# Mutating an antibody Fv against a DUF1573 protein

The target is a DUF1573 domain-containing protein from Bacteroidota: MKYIFTAAAIALSTTFAFGQDANSPQITFNQETIDYGVIKKASNGEREFIFKNTGKEPLIITNCVGSCGCTVPIWPKTPIAPGEKASIKVKYDTQRIGNFQKTVTVTSNAAAPTKVLTIKGNVEDVPAQPTTPVNTAGASKVSK

The starting Fv, with each chain numbered sequentially: VH: QITLKESGPTLVKPTQTLTLTCTVSGFSLTSYEVHWIRQPPGKALEWLGVIYVNDSTEYNAAFMSRLTITKDNSKNQVVLTMNNMDPVDTATYYCARENDIGTGLAYWGQGTLVTVSS VL: DIQMTQSPSSLSASVGDRVTITCKASQDVAVYVAWYQQKPGKAPKLLIYDSSKRATGVPDRFSGSGYGTDFTFTISSLQPEDIATYFCQQDKKIPYTFGQGTKLEIK

A model of the two together, with the target as the first chain:
Amino acid sequence: MKYIFTAAAIALSTTFAFGQDANSPQITFNQETIDYGVIKKASNGEREFIFKNTGKEPLIITNCVGSCGCTVPIWPKTPIAPGEKASIKVKYDTQRIGNFQKTVTVTSNAAAPTKVLTIKGNVEDVPAQPTTPVNTAGASKVSK
Amino acid sequence: QITLKESGPTLVKPTQTLTLTCTVSGFSLTSYEVHWIRQPPGKALEWLGVIYVNDSTEYNAAFMSRLTITKDNSKNQVVLTMNNMDPVDTATYYCARENDIGTGLAYWGQGTLVTVSS
Amino acid sequence: DIQMTQSPSSLSASVGDRVTITCKASQDVAVYVAWYQQKPGKAPKLLIYDSSKRATGVPDRFSGSGYGTDFTFTISSLQPEDIATYFCQQDKKIPYTFGQGTKLEIK
Repeated sequence: MKYIFTAAAIALSTTFAFGQDANSPQITFNQETIDYGVIKKASNGEREFIFKNTGKEPLIITNCVGSCGCTVPIWPKTPIAPGEKASIKVKYDTQRIGNFQKTVTVTSNAAAPTKVLTIKGNVEDVPAQPTTPVNTAGASKVSK
Repeated sequence: QITLKESGPTLVKPTQTLTLTCTVSGFSLTSYEVHWIRQPPGKALEWLGVIYVNDSTEYNAAFMSRLTITKDNSKNQVVLTMNNMDPVDTATYYCARENDIGTGLAYWGQGTLVTVSS
Repeated sequence: DIQMTQSPSSLSASVGDRVTITCKASQDVAVYVAWYQQKPGKAPKLLIYDSSKRATGVPDRFSGSGYGTDFTFTISSLQPEDIATYFCQQDKKIPYTFGQGTKLEIK
């Protein structure tokens, strides 16, 4: 593969533009990229992109699309009030060995109607050991 | 290194307008929102409002009619104005910033006690 | 507004004890609960965010758990310096309401 560094830097510049309208819904993510790091095969592939509606109108997420079937998003289907926090849950298929970089395209009624979230990491060919769940509530946990 | 500091009058008479200034250091108001919170003596904390990076504000509805938050990015200052003060508004007033991942108020000013009395 | 009801309002415990404080939200707040420590005359200090994550520099004897409406804060082995008032806060929806606090004393 050829080098990819320059394209990523340019994209960051454009997403910071001051064109967002404060009187419309705005979607503000804590992080737009989550790095899983080095993880084991079959380990927990779920991560959350936490965001807040920083606008003055209700935010509606109309769709989320993963860049592959290996990347499955789940998002809130109800309106998100001004100042309200929510998350987009993303599950990566950690049975797939190797480096990965995948995206989730979030479509909404926000002033910037399209946001691209990125997940990346490296899945090693060493099976994960299940982690002990946080106490008391573990009776109904489903292993993934 | 990240600091917030509240300054302004410590005594205000009923019906007067309170103006408090939060001076920030170690971060830019072009990158982070700032919250105002108060605590009446011996009582729970009350969230008052927030000013976002784009200067938009949200207020607690209980205070919305008399509360204004503004800022000056170049001076690193966020200003709280609260009209028509009453003795029940006696409280320690704090400004605060969320932690770097955007949840929880990780950085607080030391607070300033404002007493409202004749 | 979302009410945060803390229990108990005060407690006494000995050094080394496990201490548990609960907080109940009047509406579903998912994971968006924080826990603060406040000593007399000081600003609150963030201990736990997103229900269970420790803030930077917070000792691992402090932990949290919960989702939705029922939240628990635990000190696994109480130390003398843990004398303070502890607050929960929901930060799911504005206004970001606080619990009334739990005053913790050492016997």

All structures and binding outcomes here are computed predictions, not measurements.

## Step 1: Light-chain Tyr96 to Leu

Problem: Is Tyr96 to Leu predicted to be affinity-enhancing, affinity-reducing or neutral?

Solution: Strongly affinity-reducing, in the prediction. This CDR-L3 tyrosine hydrogen-bonds to the backbone of target Gly83, which leucine's side chain cannot do. That may explain the drop, but the variant has no reliable modelled placement to inspect.

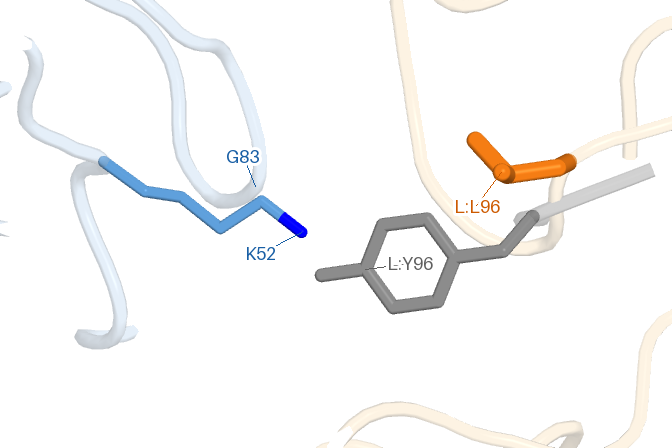
Light-chain Tyr96 to Leu, old side chain gray and new orange, with target Lys52 and Gly83 in blue. Here and below, any dashes link polar atoms that lie close in one sampled model; the description keeps to bonds found in a majority of the models.

## Step 2: Heavy-chain Gly102 to Asp, light-chain Tyr32 to Asn and Tyr96 to Lys

Problem: Would these mutations be expected to raise or lower binding?

Solution: Lower it sharply, most likely. Heavy-chain Gly102 only grazes target Asn30, but both tyrosines make backbone hydrogen bonds with the target. No convincing complex emerges, and no single mutation can be blamed.

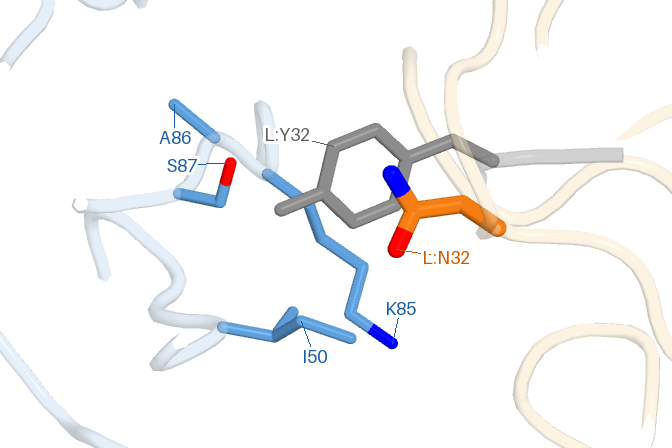
Light-chain Tyr32 to Asn, with target Ile50, Lys85, Ala86 and Ser87.

## Step 3: Light-chain Tyr32 to Asp

Problem: Where does Tyr32 to Asp land relative to the running best?

Solution: Far below it in predicted binding, so the starting design stays. This CDR-L1 ring rests against target Ile50, Lys85 and Ala86 and hydrogen-bonds to the Ala86 backbone. Small, charged aspartate probably cannot replace that packing, though the variant's placement is uncertain.

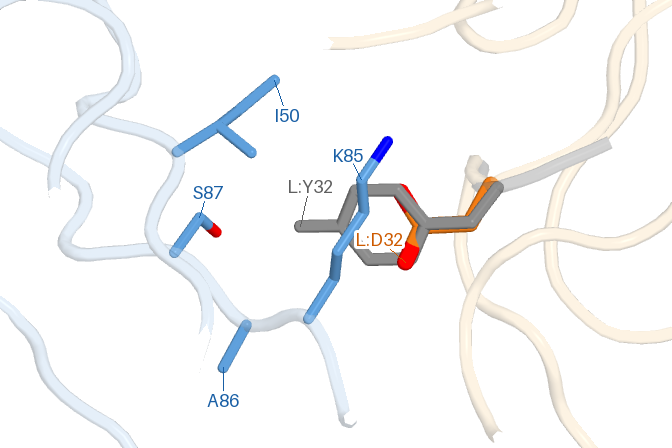
Light-chain Tyr32 to Asp, with target Ile50, Lys85, Ala86 and Ser87.

## Step 4: Heavy-chain Ser56 to Asn

Problem: If the running best acquires Ser56 to Asn, which way does predicted binding move?

Solution: Upward, most likely, and the mutation is kept. In CDR-H2, serine only brushes target Ala22 and Lys56. The longer asparagine hydrogen-bonds to the backbone of target Thr54, as heavy-chain Asn54 now does too, plausibly anchoring the loop.

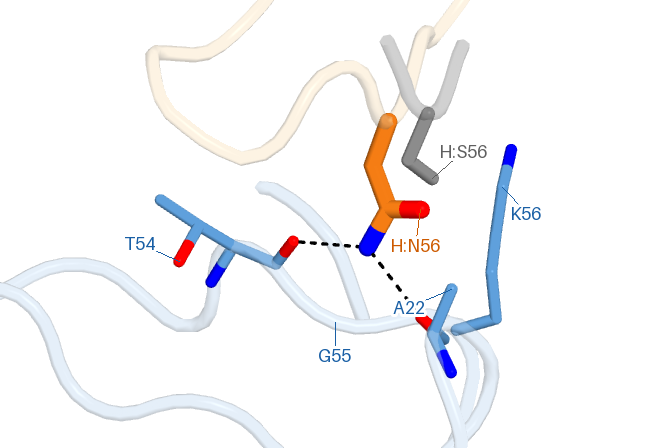
Heavy-chain Ser56 to Asn, with target Ala22, Thr54, Gly55 and Lys56.

## Step 5: Light-chain Val31 to Lys

Problem: Would Val31 to Lys bind less well than the running best?

Solution: No, it is predicted to bind far better and is carried forward. Valine has no lasting target contact, whereas lysine reaches from CDR-L1 to form a salt bridge with target Glu48. That charge pair probably drives the gain, although hydrogen bonds also shift elsewhere.

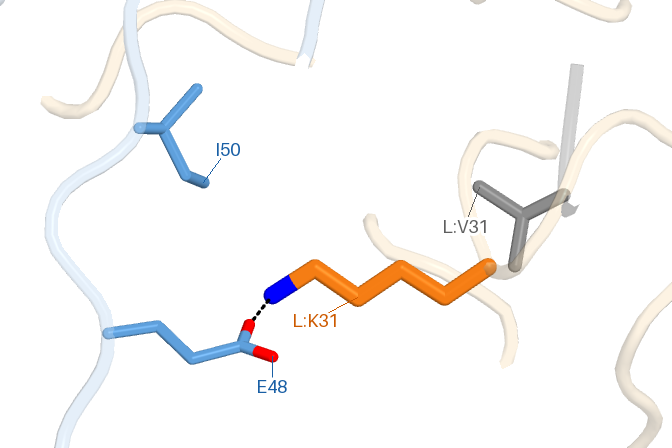
Light-chain Val31 to Lys, with target Glu48 and Ile50.

## Step 6: Heavy-chain Gly102 to Glu

Problem: Which binds more strongly, Gly102 to Glu or the running best?

Solution: The running best, by prediction. This CDR-H3 glycine makes a backbone hydrogen bond to target Lys85, while glutamate finds no stable partner. Heavy-chain Glu98 also loses its salt bridge with target Lys52, and gains elsewhere apparently fall short.

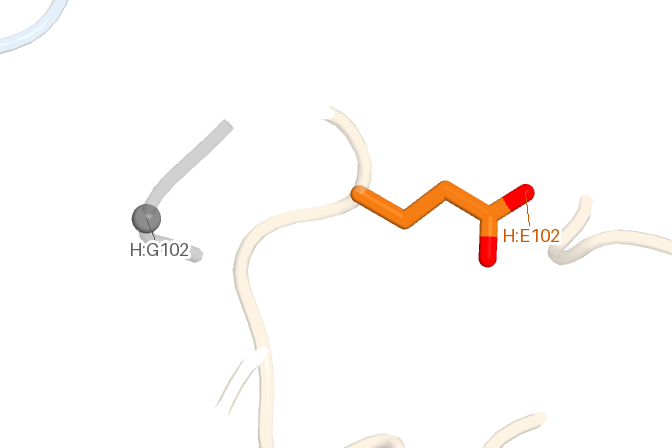
Heavy-chain Gly102 to Glu, the old binder overlaid on the new pose, with no target residue near enough to draw.

## Step 7: Light-chain Tyr32 to Asn

Problem: On its own, is Tyr32 to Asn affinity-enhancing, affinity-reducing or neutral?

Solution: Affinity-reducing, as modelled. Tyrosine's packing against target Ile50, Lys85 and Ala86 shrinks to a glancing contact with Lys85, and its hydrogen bond disappears. A small polar side chain seems poorly suited here.

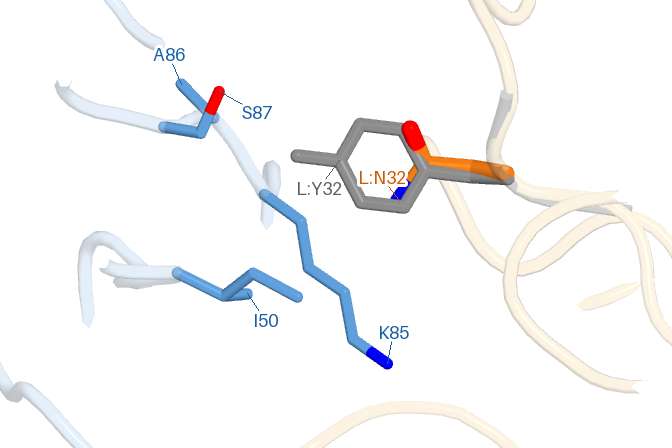
Light-chain Tyr32 to Asn, with target Ile50, Lys85, Ala86 and Ser87.

## Step 8: Heavy-chain Tyr32 to Trp and Ile101 to Leu, light-chain Asp91 to Pro

Problem: Would this trio be expected to raise or lower binding?

Solution: Lower it, most likely. The tryptophan only skims target Asn30, while the leucine settles against target Gln31. Proline trades aspartate's salt bridge and packing with target Lys85 for a backbone hydrogen bond. That lost charge pair is a plausible cause, but it is not tested alone.

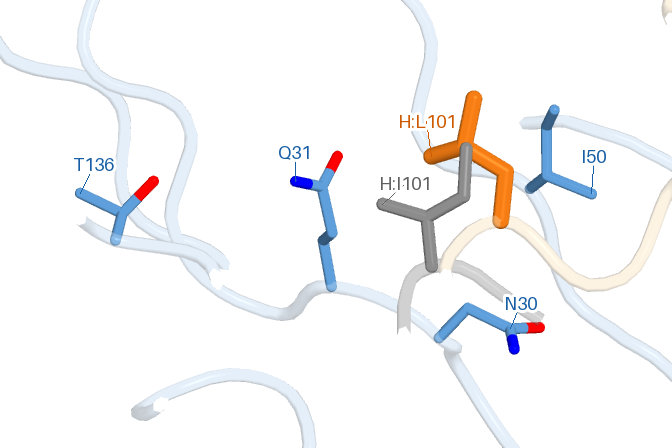
Heavy-chain Ile101 to Leu, with target Asn30, Gln31, Ile50 and Thr136.

## Step 9: Heavy-chain Ser31 to Gly and Tyr32 to Ser, light-chain Lys93 to Ala

Problem: Where does this variant land relative to the running best?

Solution: Below it in predicted binding. Neither CDR-H1 position holds a target contact before or after. In CDR-L3, lysine lies against target Glu84, which the shorter alanine hardly reaches. Lost packing or a looser CDR-H1 could each contribute.

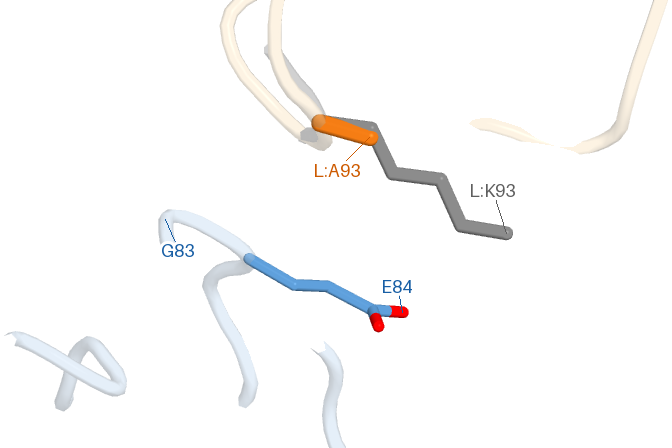
Light-chain Lys93 to Ala, with target Gly83 and Glu84.

## Step 10: Heavy-chain Ser31 to Asp

Problem: If the running best acquires Ser31 to Asp, where does predicted binding go?

Solution: Probably nowhere, and the mutation is not kept. Neither residue engages the target consistently, so the added charge seems to have little to attract or repel.

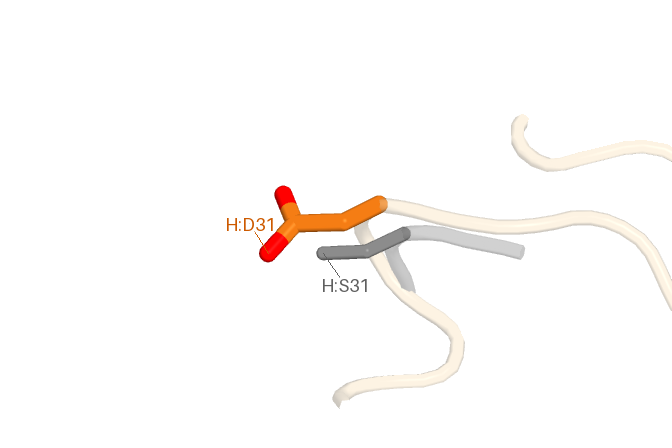
Heavy-chain Ser31 to Asp, with no target residue near enough to draw.

## Step 11: Heavy-chain Glu58 to Lys

Problem: Would Glu58 to Lys bind less well than the running best?

Solution: No, about as well by prediction, and glutamate stays. Reversing this CDR-H2 charge replaces a salt bridge with target Lys56 with a hydrogen bond to the backbone of target Gly55. The bridge appears dispensable.

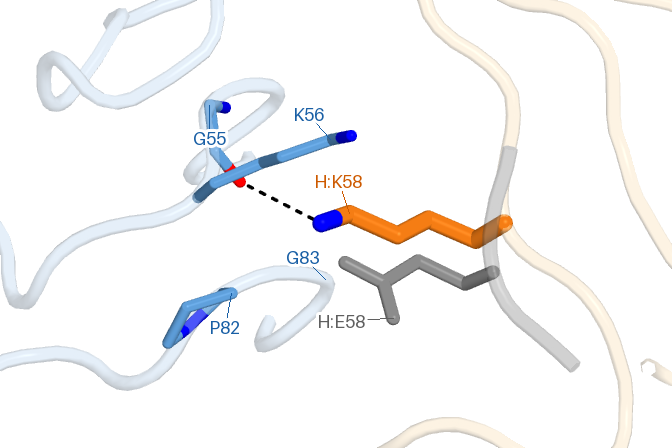
Heavy-chain Glu58 to Lys, with target Gly55, Lys56, Pro82 and Gly83.

## Step 12: Heavy-chain Glu58 to Asp

Problem: Which binds more strongly, Glu58 to Asp or the running best?

Solution: Neither; their predictions look equivalent, so the running best holds. Aspartate is shorter but preserves the salt bridge with target Lys56.

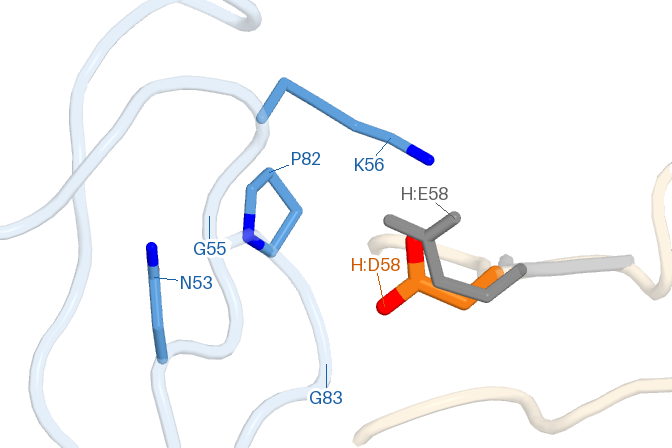
Heavy-chain Glu58 to Asp, with target Gly55, Lys56, Pro82 and Gly83.

## Step 13: Light-chain Tyr32 to Leu

Problem: Is Tyr32 to Leu affinity-enhancing, affinity-reducing or neutral?

Solution: Neutral, as computed, so tyrosine remains. Leucine gives up the contacts with target Ala86 but still nestles against target Ile50 and Lys85. Set beside aspartate and asparagine, it suggests that hydrophobic bulk matters more here than the hydrogen bond.

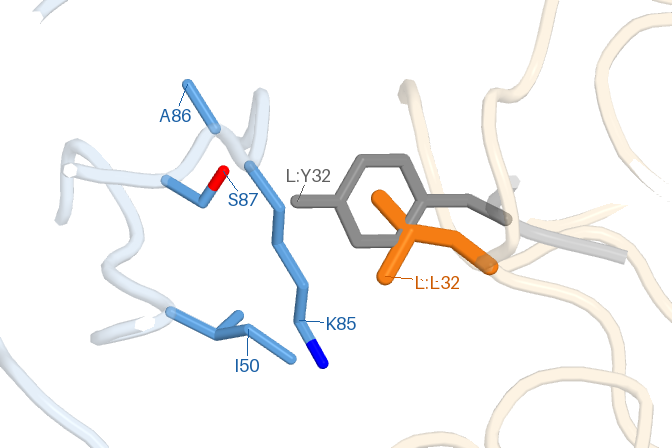
Light-chain Tyr32 to Leu, with target Ile50, Lys85, Ala86 and Ser87.

## Step 14: Heavy-chain Tyr32 to His, Glu58 to Asn and Gly102 to Glu

Problem: Would this combination be expected to raise or lower binding?

Solution: Probably neither, and it is not kept. Histidine, like tyrosine, finds no steady partner. Asparagine swaps the bridge to target Lys56 for a hydrogen bond to the target Gly83 backbone, while position 102 loses its bond to target Lys85. Since Gly102 to Glu is unfavorable alone, its companions may compensate.

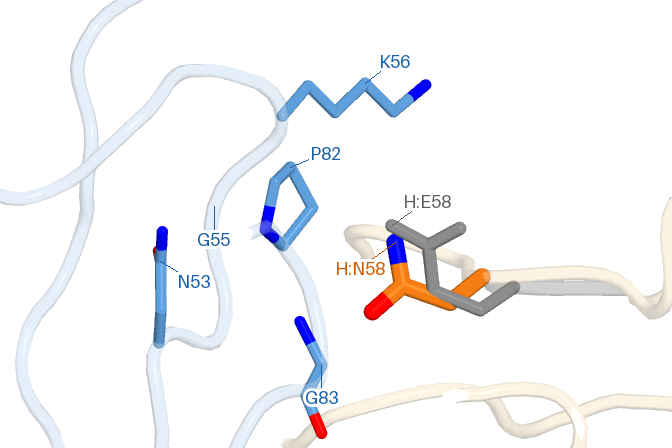
Heavy-chain Glu58 to Asn, with target Gly55, Lys56, Pro82 and Gly83.

## Step 15: Heavy-chain Glu58 to Asn, Ile101 to Gly and Thr103 to Gly

Problem: Where does this triple mutant land relative to the running best?

Solution: Above it in predicted binding, and all three mutations are kept. Instead of bridging to target Lys56, position 58 hydrogen-bonds to the backbones of target Gly55 and Gly83 and leans on Pro82. In CDR-H3, Gly101 replaces faint contacts with a backbone hydrogen bond to target Asn30, while Gly103 gives up packing against target Ile50 and Lys85.

Heavy-chain Glu98 also loses its salt bridges with target Lys52 and Lys85. The new contacts apparently outweigh these losses, but no single mutation can take the credit.

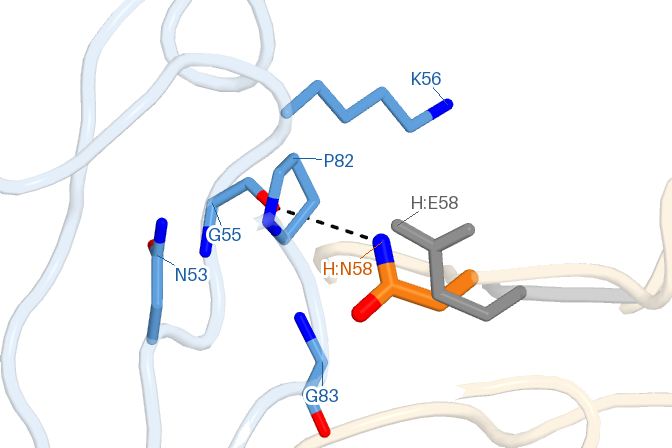
Heavy-chain Glu58 to Asn, with target Gly55, Lys56, Pro82 and Gly83.

## Step 16: Heavy-chain His35 to Leu, Asn56 to Pro and Gly103 to Ser

Problem: If the running best acquires these mutations, which way does predicted binding move?

Solution: Downward, most likely, so they are dropped. Position 35 has no stable target contact either way, and serine gains a hydrogen bond to target Lys85. Proline loses asparagine's bond to the target Thr54 backbone, a possible but unisolated cause.

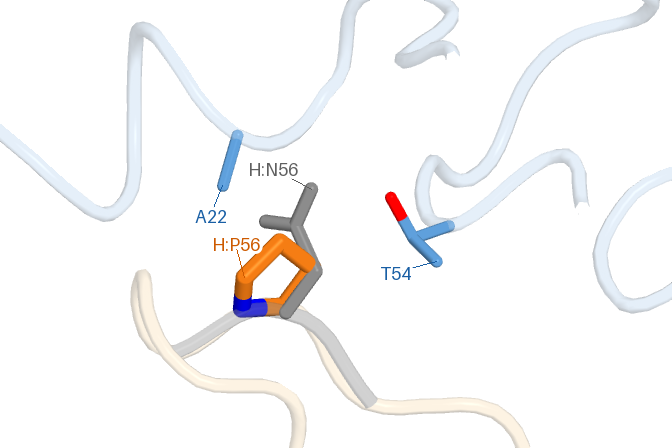
Heavy-chain Asn56 to Pro, the old binder overlaid on the new pose, with target Ala22 and Thr54.

## The final design

The overall best comes from step 15 and is predicted to bind far better than the start, with a confidently modelled interface. It combines light-chain Val31 to Lys with heavy-chain Ser56 to Asn, Glu58 to Asn, Ile101 to Gly and Thr103 to Gly.

Its sequence: VH: QITLKESGPTLVKPTQTLTLTCTVSGFSLTSYEVHWIRQPPGKALEWLGVIYVNDNTNYNAAFMSRLTITKDNSKNQVVLTMNNMDPVDTATYYCARENDGGGGLAYWGQGTLVTVSS VL: DIQMTQSPSSLSASVGDRVTITCKASQDVAKYVAWYQQKPGKAPKLLIYDSSKRATGVPDRFSGSGYGTDFTFTISSLQPEDIATYFCQQDKKIPYTFGQGTKLEIK

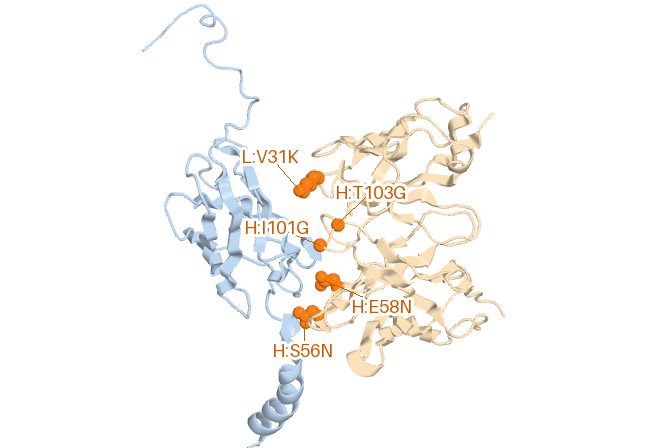
The final complex, target pale blue and binder pale orange, with side chains that differ from the start as orange spheres.

## What this target wants

The predictions favor complementary charges, most clearly light-chain Lys31 opposite target Glu48. Light-chain Asp91 and Lys92 pair with target Lys85 and Glu84 respectively, and heavy-chain Glu33 with target Lys52.

They also favor tyrosine or leucine at light-chain position 32 to cover target Ile50 and Lys85, and light-chain Lys93, Ile94 and Tyr96 along target Gly83 and Glu84. Heavy-chain Tyr52 supplies packing, while asparagines at 54, 56 and 58 hydrogen-bond to target Thr54, Gly55 and Gly83. Heavy-chain Asn58, Gly101 and Gly103 are favored only as a set.

The predictions argue against small polar residues at light-chain 32, leucine at light-chain 96 and, on its own, glutamate at heavy-chain 102. Proline at light-chain 91 or heavy-chain 56 also looks risky, though each is tested only alongside other mutations.